# Exploring a minibinder interface with a DUSAM domain

The target is a DUSAM domain-containing protein from Archangiaceae.

Target sequence: MNEPHDWDKVLGLYARLERNEAIEPNADVHALCRRVARDVAISDDDAERALLTTQGTETLVREMRRRIFEGSRRLSRAFAESDRRKKSGDVAGAREVLEGVLAVEIVPLYRQHATTMLDYVDDPED

Starting minibinder sequence: MDARRLRRRRRMMRVILRSYAEKVEELEKKEKEEDDDDGYYRVSRSFSRLRDLVQEELREEREEER

All structures and effects described here are computed, and none has been confirmed by experiment.

## Candidate 1

L17R, Y41I and R49K are predicted to weaken binding greatly against the starting design, our first reference. The candidate cannot be placed reliably on the target. In the reference, L17 on binder helix 1 lies against target F79 and Y120, a poor setting for a charge. On helix 2, Y41 covers target W7, L11, I68 and F69 and hydrogen-bonds to D8, which isoleucine cannot do. Either loss could matter more than R49K, at the interface's edge.

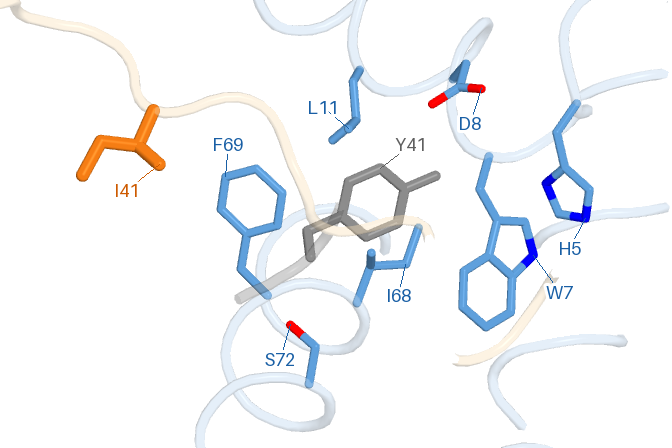
Y41I laid onto the earlier design's pose near target W7, D8, L11, I68 and F69, with the old side chain gray, the new one orange and target residues blue. The close-ups each come from a single predicted structure, whose polar contacts are dashed; the discussion ignores those that don't recur across predictions.

## Candidate 2

R4E, R14K and R18K leave the modelled interaction about as strong as before. Binder position 4 makes no lasting contact. K14 keeps arginine's contact with target Y120 and its salt bridge to D126, trading the bridge to D123 for a hydrogen bond to the P124 backbone. K18 gives up a bridge to target D83, apparently at little cost. The reference stays.

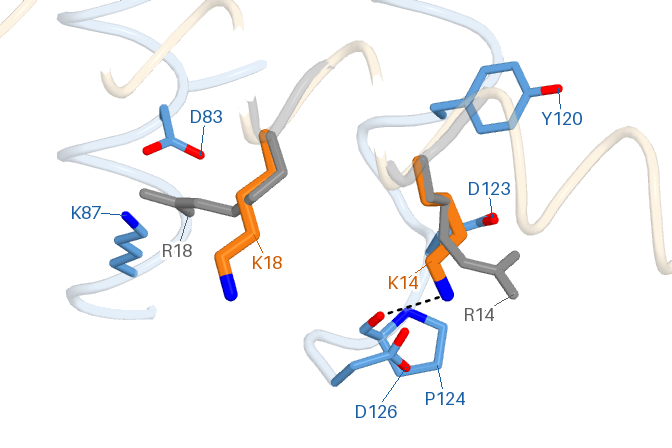
R14K and R18K with target D83, K87, Y120, D123, P124 and D126.

## Candidate 3

The calculation strongly disfavors R10K, L17N and Y20R, and finds no dependable pose. Binder R10 had bonded to target D123 and the D119 backbone, while Y20 lay against S76, F79 and M117 and hydrogen-bonded to S76. Putting polar and charged groups at 17 and 20 plausibly spoils the hydrophobic patch around target F79.

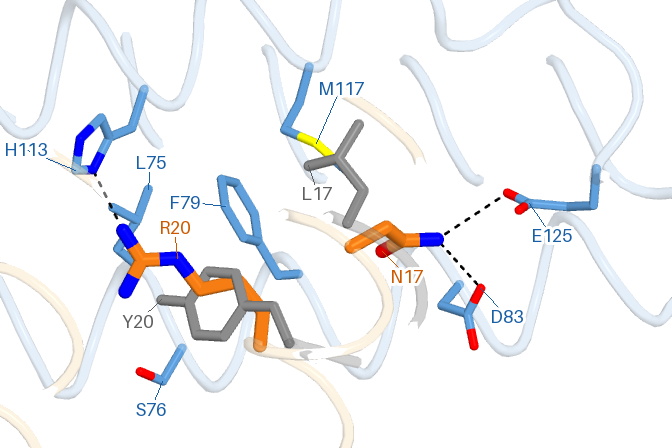
Y20R and L17N near target S76, F79 and M117.

## Candidate 4

E25L, Y41W and R45K are predicted to be tolerated, with no clear gain, so the reference stays. L25 removes a negative charge near target D83. W41 loses target L11 but keeps W7, I68, F69 and the hydrogen bond to D8, and reaches H5 and L109. K45 exchanges a hydrogen bond to target H5 for a salt bridge to D8. The site around binder position 41 seems to accept another large aromatic that can donate a hydrogen bond.

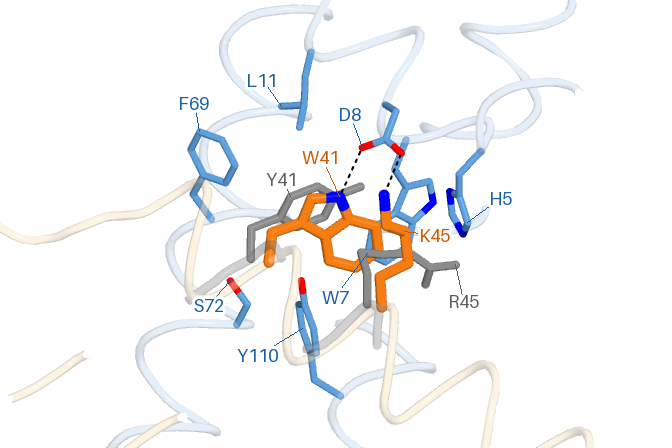
Y41W and R45K near target H5, W7, D8 and F69.

## Candidate 5

With Y20F, A21K and S44Q, the modelled interaction gets weaker. F20 keeps tyrosine's packing but lacks the hydroxyl that bonded to target S76. K21 forms a salt bridge to target D83, though close to the positive K87, and Q44 hydrogen-bonds to S76 and H113. Binder V24 also loses target A80. Added polar contacts need not repay what a change disturbs.

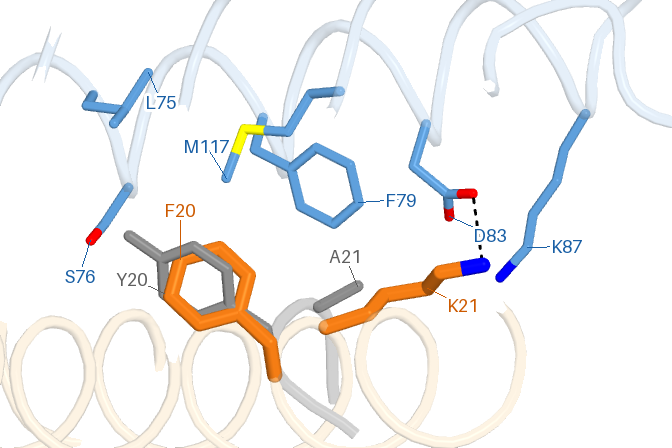
Y20F and A21K near target S76, F79, D83 and K87.

## Candidate 6

R18D, G39K and E57S are predicted to diminish binding sharply, and the binder adopts a different pose. Of the original residues, only R18 had a lasting contact, with target D83. Losing that bridge was tolerated in candidate 2, so the added negative charge or the other changes may be responsible. The contacts do not settle it.

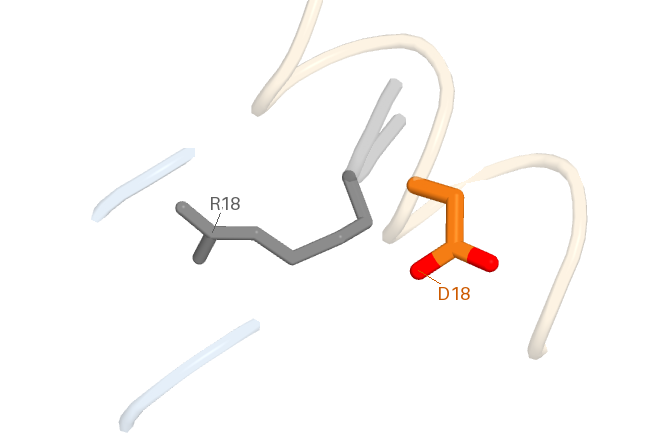
R18D, with the old binder laid onto the new pose and no target residue close enough to draw.

## Candidate 7

V24A, Y40F and S48L together are predicted to be very damaging. The shorter A24 no longer reaches target A80. F40 loses target R77, hydrogen bond included, while L48 settles against L109. Elsewhere, binder L17 leaves target F79, and Y20 loses M117 and its bond to S76. This disturbance along helix 1 may explain the drop, but no single change can be blamed.

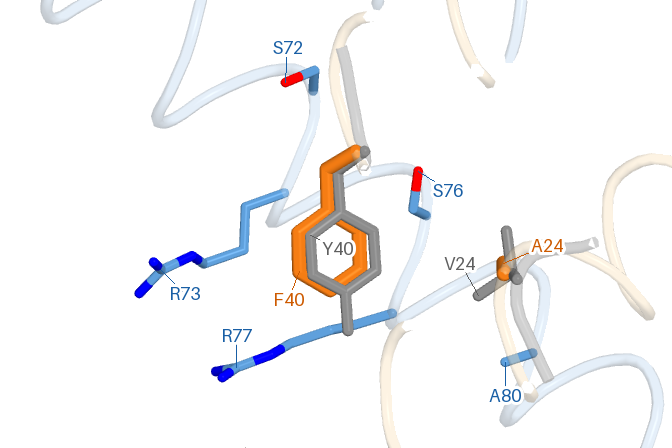
Y40F and V24A near target R73, S76, R77 and A80.

## Candidate 8

Predicted binding is far weaker with Y20W, D38S and Y40T, which yield no trustworthy pose. Binder D38 only grazed target F69, so the aromatic positions are likelier causes. Tryptophan may be too bulky between target S76, F79 and M117, and threonine is too short to replace the ring that lay along R73, S76 and R77.

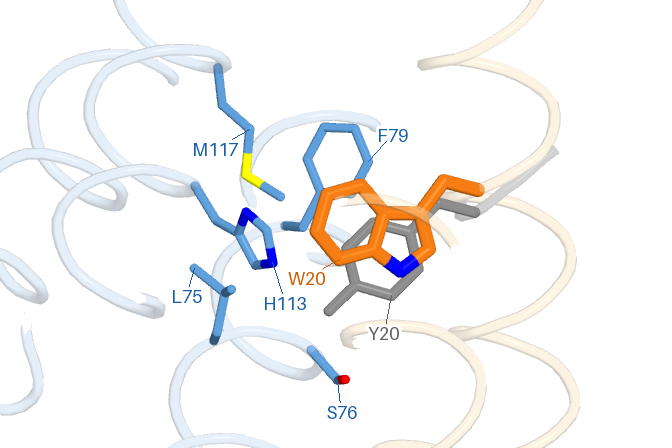
Y20W near target S76, F79 and M117.

## Candidate 9

R10Y, Y20W and Y40E are heavily disfavored by the calculation, and the binder's placement is again uncertain. Y10 cannot form arginine's salt bridge to target D123. E40 might seem to complement target R73 and R77, but it removes a broad ring surface. With Y20W also present, these effects cannot be separated.

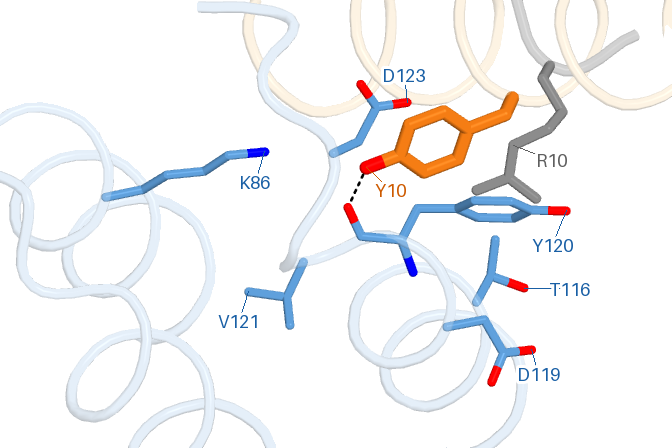
R10Y near target D119, Y120 and D123.

## Candidate 10

M12R, R18K and D38E make little difference to predicted binding, and are not kept. Binder position 12 has no stable partner, and position 38 brushes target F69 with either acid. K18 again drops the salt bridge to target D83, further suggesting that this bridge is dispensable.

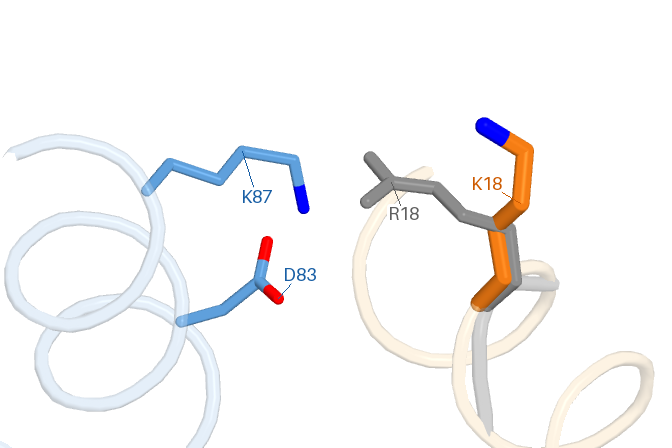
R18K with target D83 and K87.

## Candidate 11

R10Y, V15D and R18Y are predicted to weaken binding. Y10 still touches target Y120 and hydrogen-bonds to D123, but the salt bridge and the bond to the D119 backbone are gone. Y18 trades target D83 for a hydrogen bond to D126, and D15 contacts nothing consistently. Removing positive charge and adding an acid probably suits this aspartate-rich end of the target poorly.

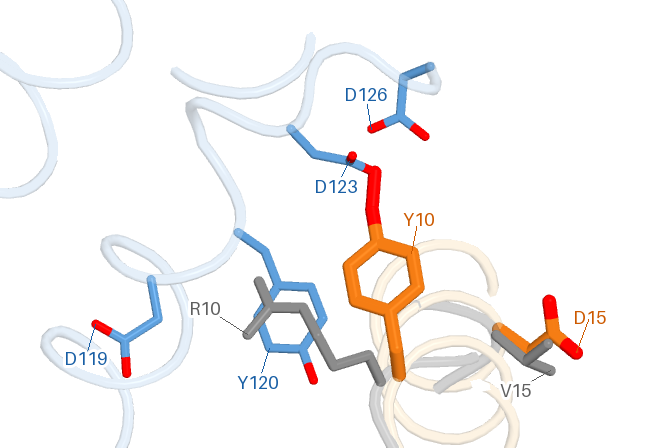
R10Y and V15D with target D119, Y120, D123 and D126.

## Candidate 12

The modelled interaction gets much weaker with R14E, E28D and Y40A, and no credible pose emerges. E14 puts an acid where arginine paired with target D123 and D126. D28 shortens the side chain that reached target R84, and A40 removes the ring lying along R73, S76 and R77. Each could contribute.

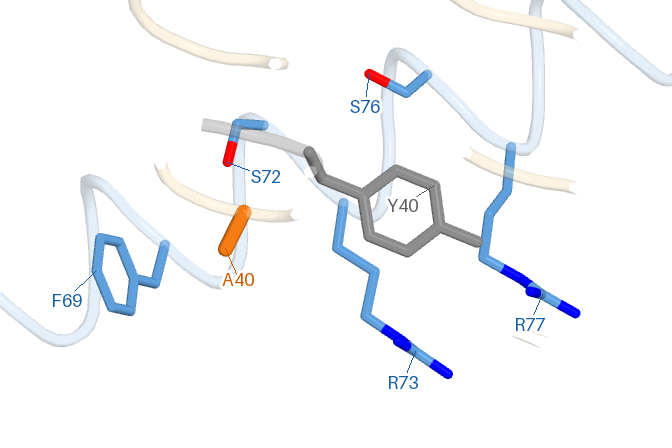
Y40A laid onto the earlier design's pose near target R73, S76 and R77.

## Candidate 13

E28K, S44A and R45M are predicted to diminish binding. Reversing the charge at binder position 28 removes the salt bridge to target R84. M45 gains contact with target W7 and L109 but cannot keep the hydrogen bond to H5, while A44 remains marginal. Binder M13 and R14 also lose packing, against target T116 and Y120 respectively, so the cost may be spread along helix 1.

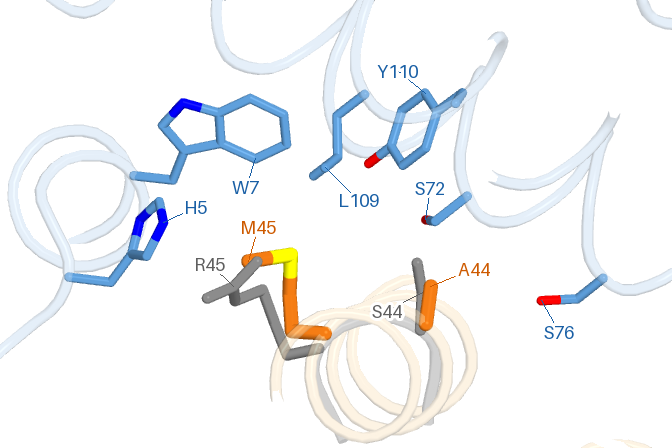
R45M and S44A near target H5, W7, S72 and L109.

## Candidate 14

R14K, Y40F and R51Y are predicted to strengthen binding, and this candidate becomes the reference. Binder R51 offered only a hydrogen bond to target T116. Y51 keeps it, adds one to Q112, and rests its ring against Q112, H113 and T116. F40 stays along target R73, S76 and R77 without the hydroxyl bond, and K14 holds Y120, D126 and the P124 backbone. Binder L17 also gains target M117.

The broader contact at 51 is a plausible source of the gain, although no candidate isolates it. Y40F, also part of candidate 7, is evidently acceptable in this company.

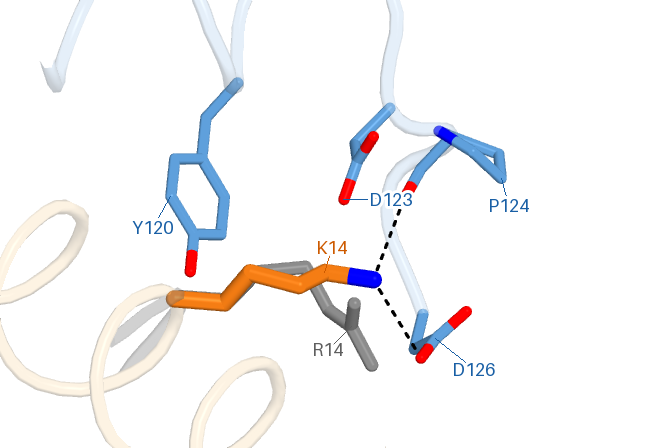
R14K with target Y120, D123, P124 and D126.

## Candidate 15

Y20T, E28Y and F47Q are predicted to be severely damaging relative to the new reference, leaving the pose unresolved. They remove the binder's rings beside target F79 and H113, along with its salt bridge to R84. Small or polar replacements probably cannot cover the same surface.

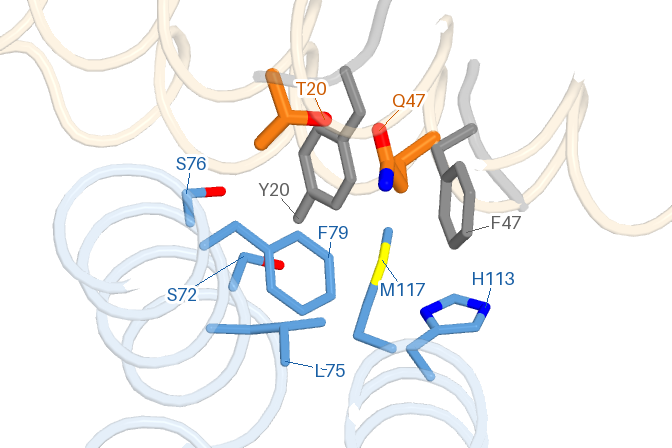
Y20T and F47Q near target S76, F79, H113 and M117.

## Candidate 16

The calculation disfavors R10E, E28S and S44D. E10 loses arginine's bonds to target D119 and D123 and hardly reaches Y120, as might be expected of an acid among acids. S28 abandons target R84. D44 gains target Y110 and binder K14 picks up D123, but Y20 loses its bond to S76, and A21 and V24 slip from D83 and A80.

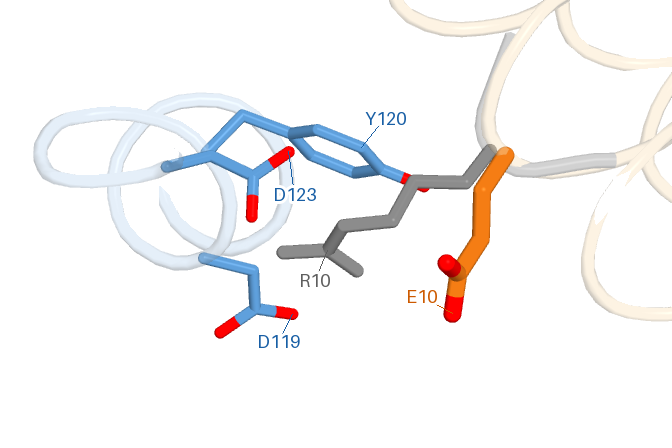
R10E with target D119, Y120 and D123.

## Candidate 17

With R18K, Y20W and Y41R, predicted binding weakens drastically and no reliable pose remains. Binder R18 only skims target E125 in this reference, and lysine was tolerated there earlier. Suspicion falls on the bulky W20 and on R41, which brings a charge to the hydrophobic patch of target W7, L11, I68 and F69, even with D8 nearby.

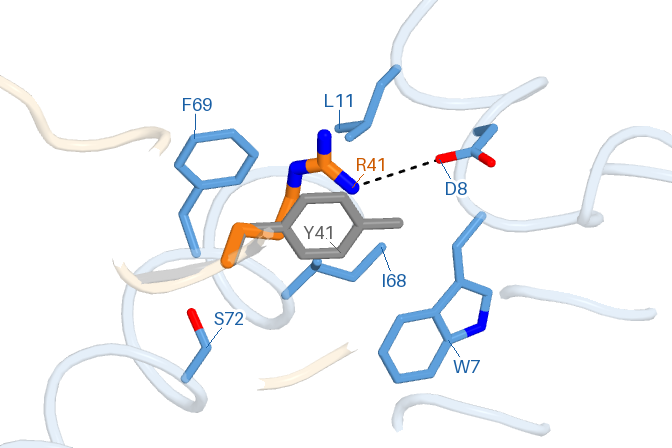
Y41R near target W7, D8, L11, I68 and F69.

## Candidate 18

R5I, R9H and R18K are predicted to boost binding, and all are carried into a new reference. Binder I5 and K18 have no lasting target contacts, and H9 grazes target Y120 just as arginine did. Binder Y51 even loses its hydrogen bond to target Q112. The contacts do not explain this gain.

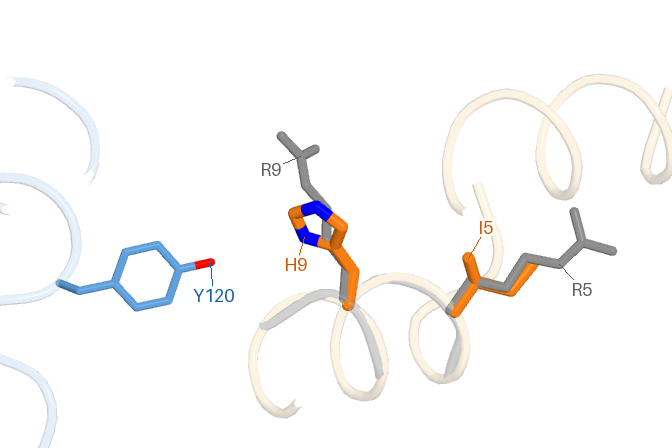
R9H and R5I with target Y120.

## Candidate 19

R8Y, V24A and G39K make the modelled interaction weaker, so the reference stays. Binder positions 8 and 39 have no persistent contacts before or after. As in candidate 7, A24 loses target A80 and binder Y20 loses M117, here while gaining L75. The repetition suggests that valine helps seat helix 1, though V24A is never tested alone.

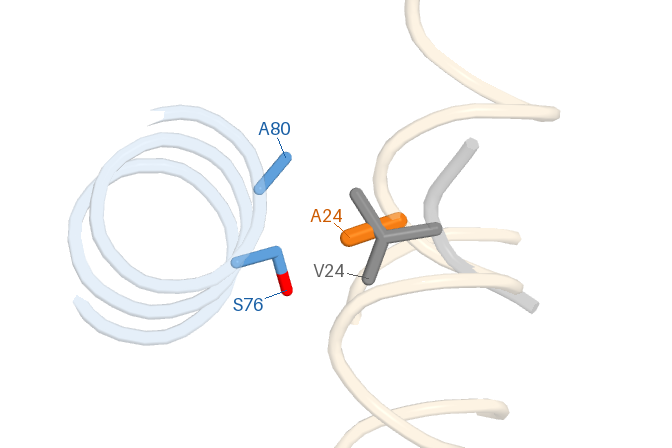
V24A with target S76 and A80.

## What this target wants from a binder

The best design overall is candidate 18, which is favored over the start by the calculation and has a confidently predicted interface. It carries R5I, R9H, R14K, R18K, Y40F and R51Y.

Final sequence: MDARILRRHRRMMKVILKSYAEKVEELEKKEKEEDDDDGFYRVSRSFSRLYDLVQEELREEREEER

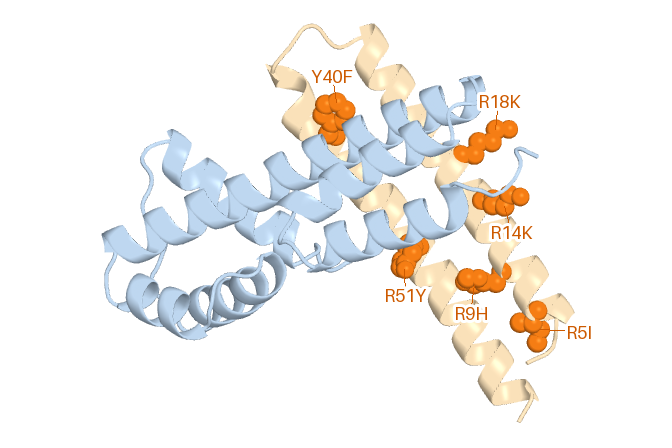
The final complex, with the target pale blue, the binder pale orange and side chains that differ from the start as orange spheres.

On binder helix 1, the predictions favor a hydrophobic face of M13, L17, Y20, A21 and V24 against target S76, F79, A80, T116, M117 and Y120. Every candidate replacing Y20 fares worse, even with phenylalanine, suggesting that both ring size and hydroxyl matter. Charges flank this face: arginine at 10 and lysine or arginine at 14 meet the acidic loop around target D123, and glutamate at 28 meets R84.

On helix 2, they favor aromatics. Phenylalanine or tyrosine at 40 lies along target R73 to R77, tyrosine or tryptophan at 41 covers W7 and F69 while bonding to D8, and F47 and Y51 cover the area around H113 and T116. Binder D37 pairs with target R73, though it is never varied, and position 45 accepts arginine or lysine beside target H5.

The predictions argue against acids at binder positions 10, 14 and 18, polar residues at 17, replacing Y20 or E28, shrinking V24, and removing the rings at 40, 41 or 47. Since changes always come in groups, each of these preferences is an inference.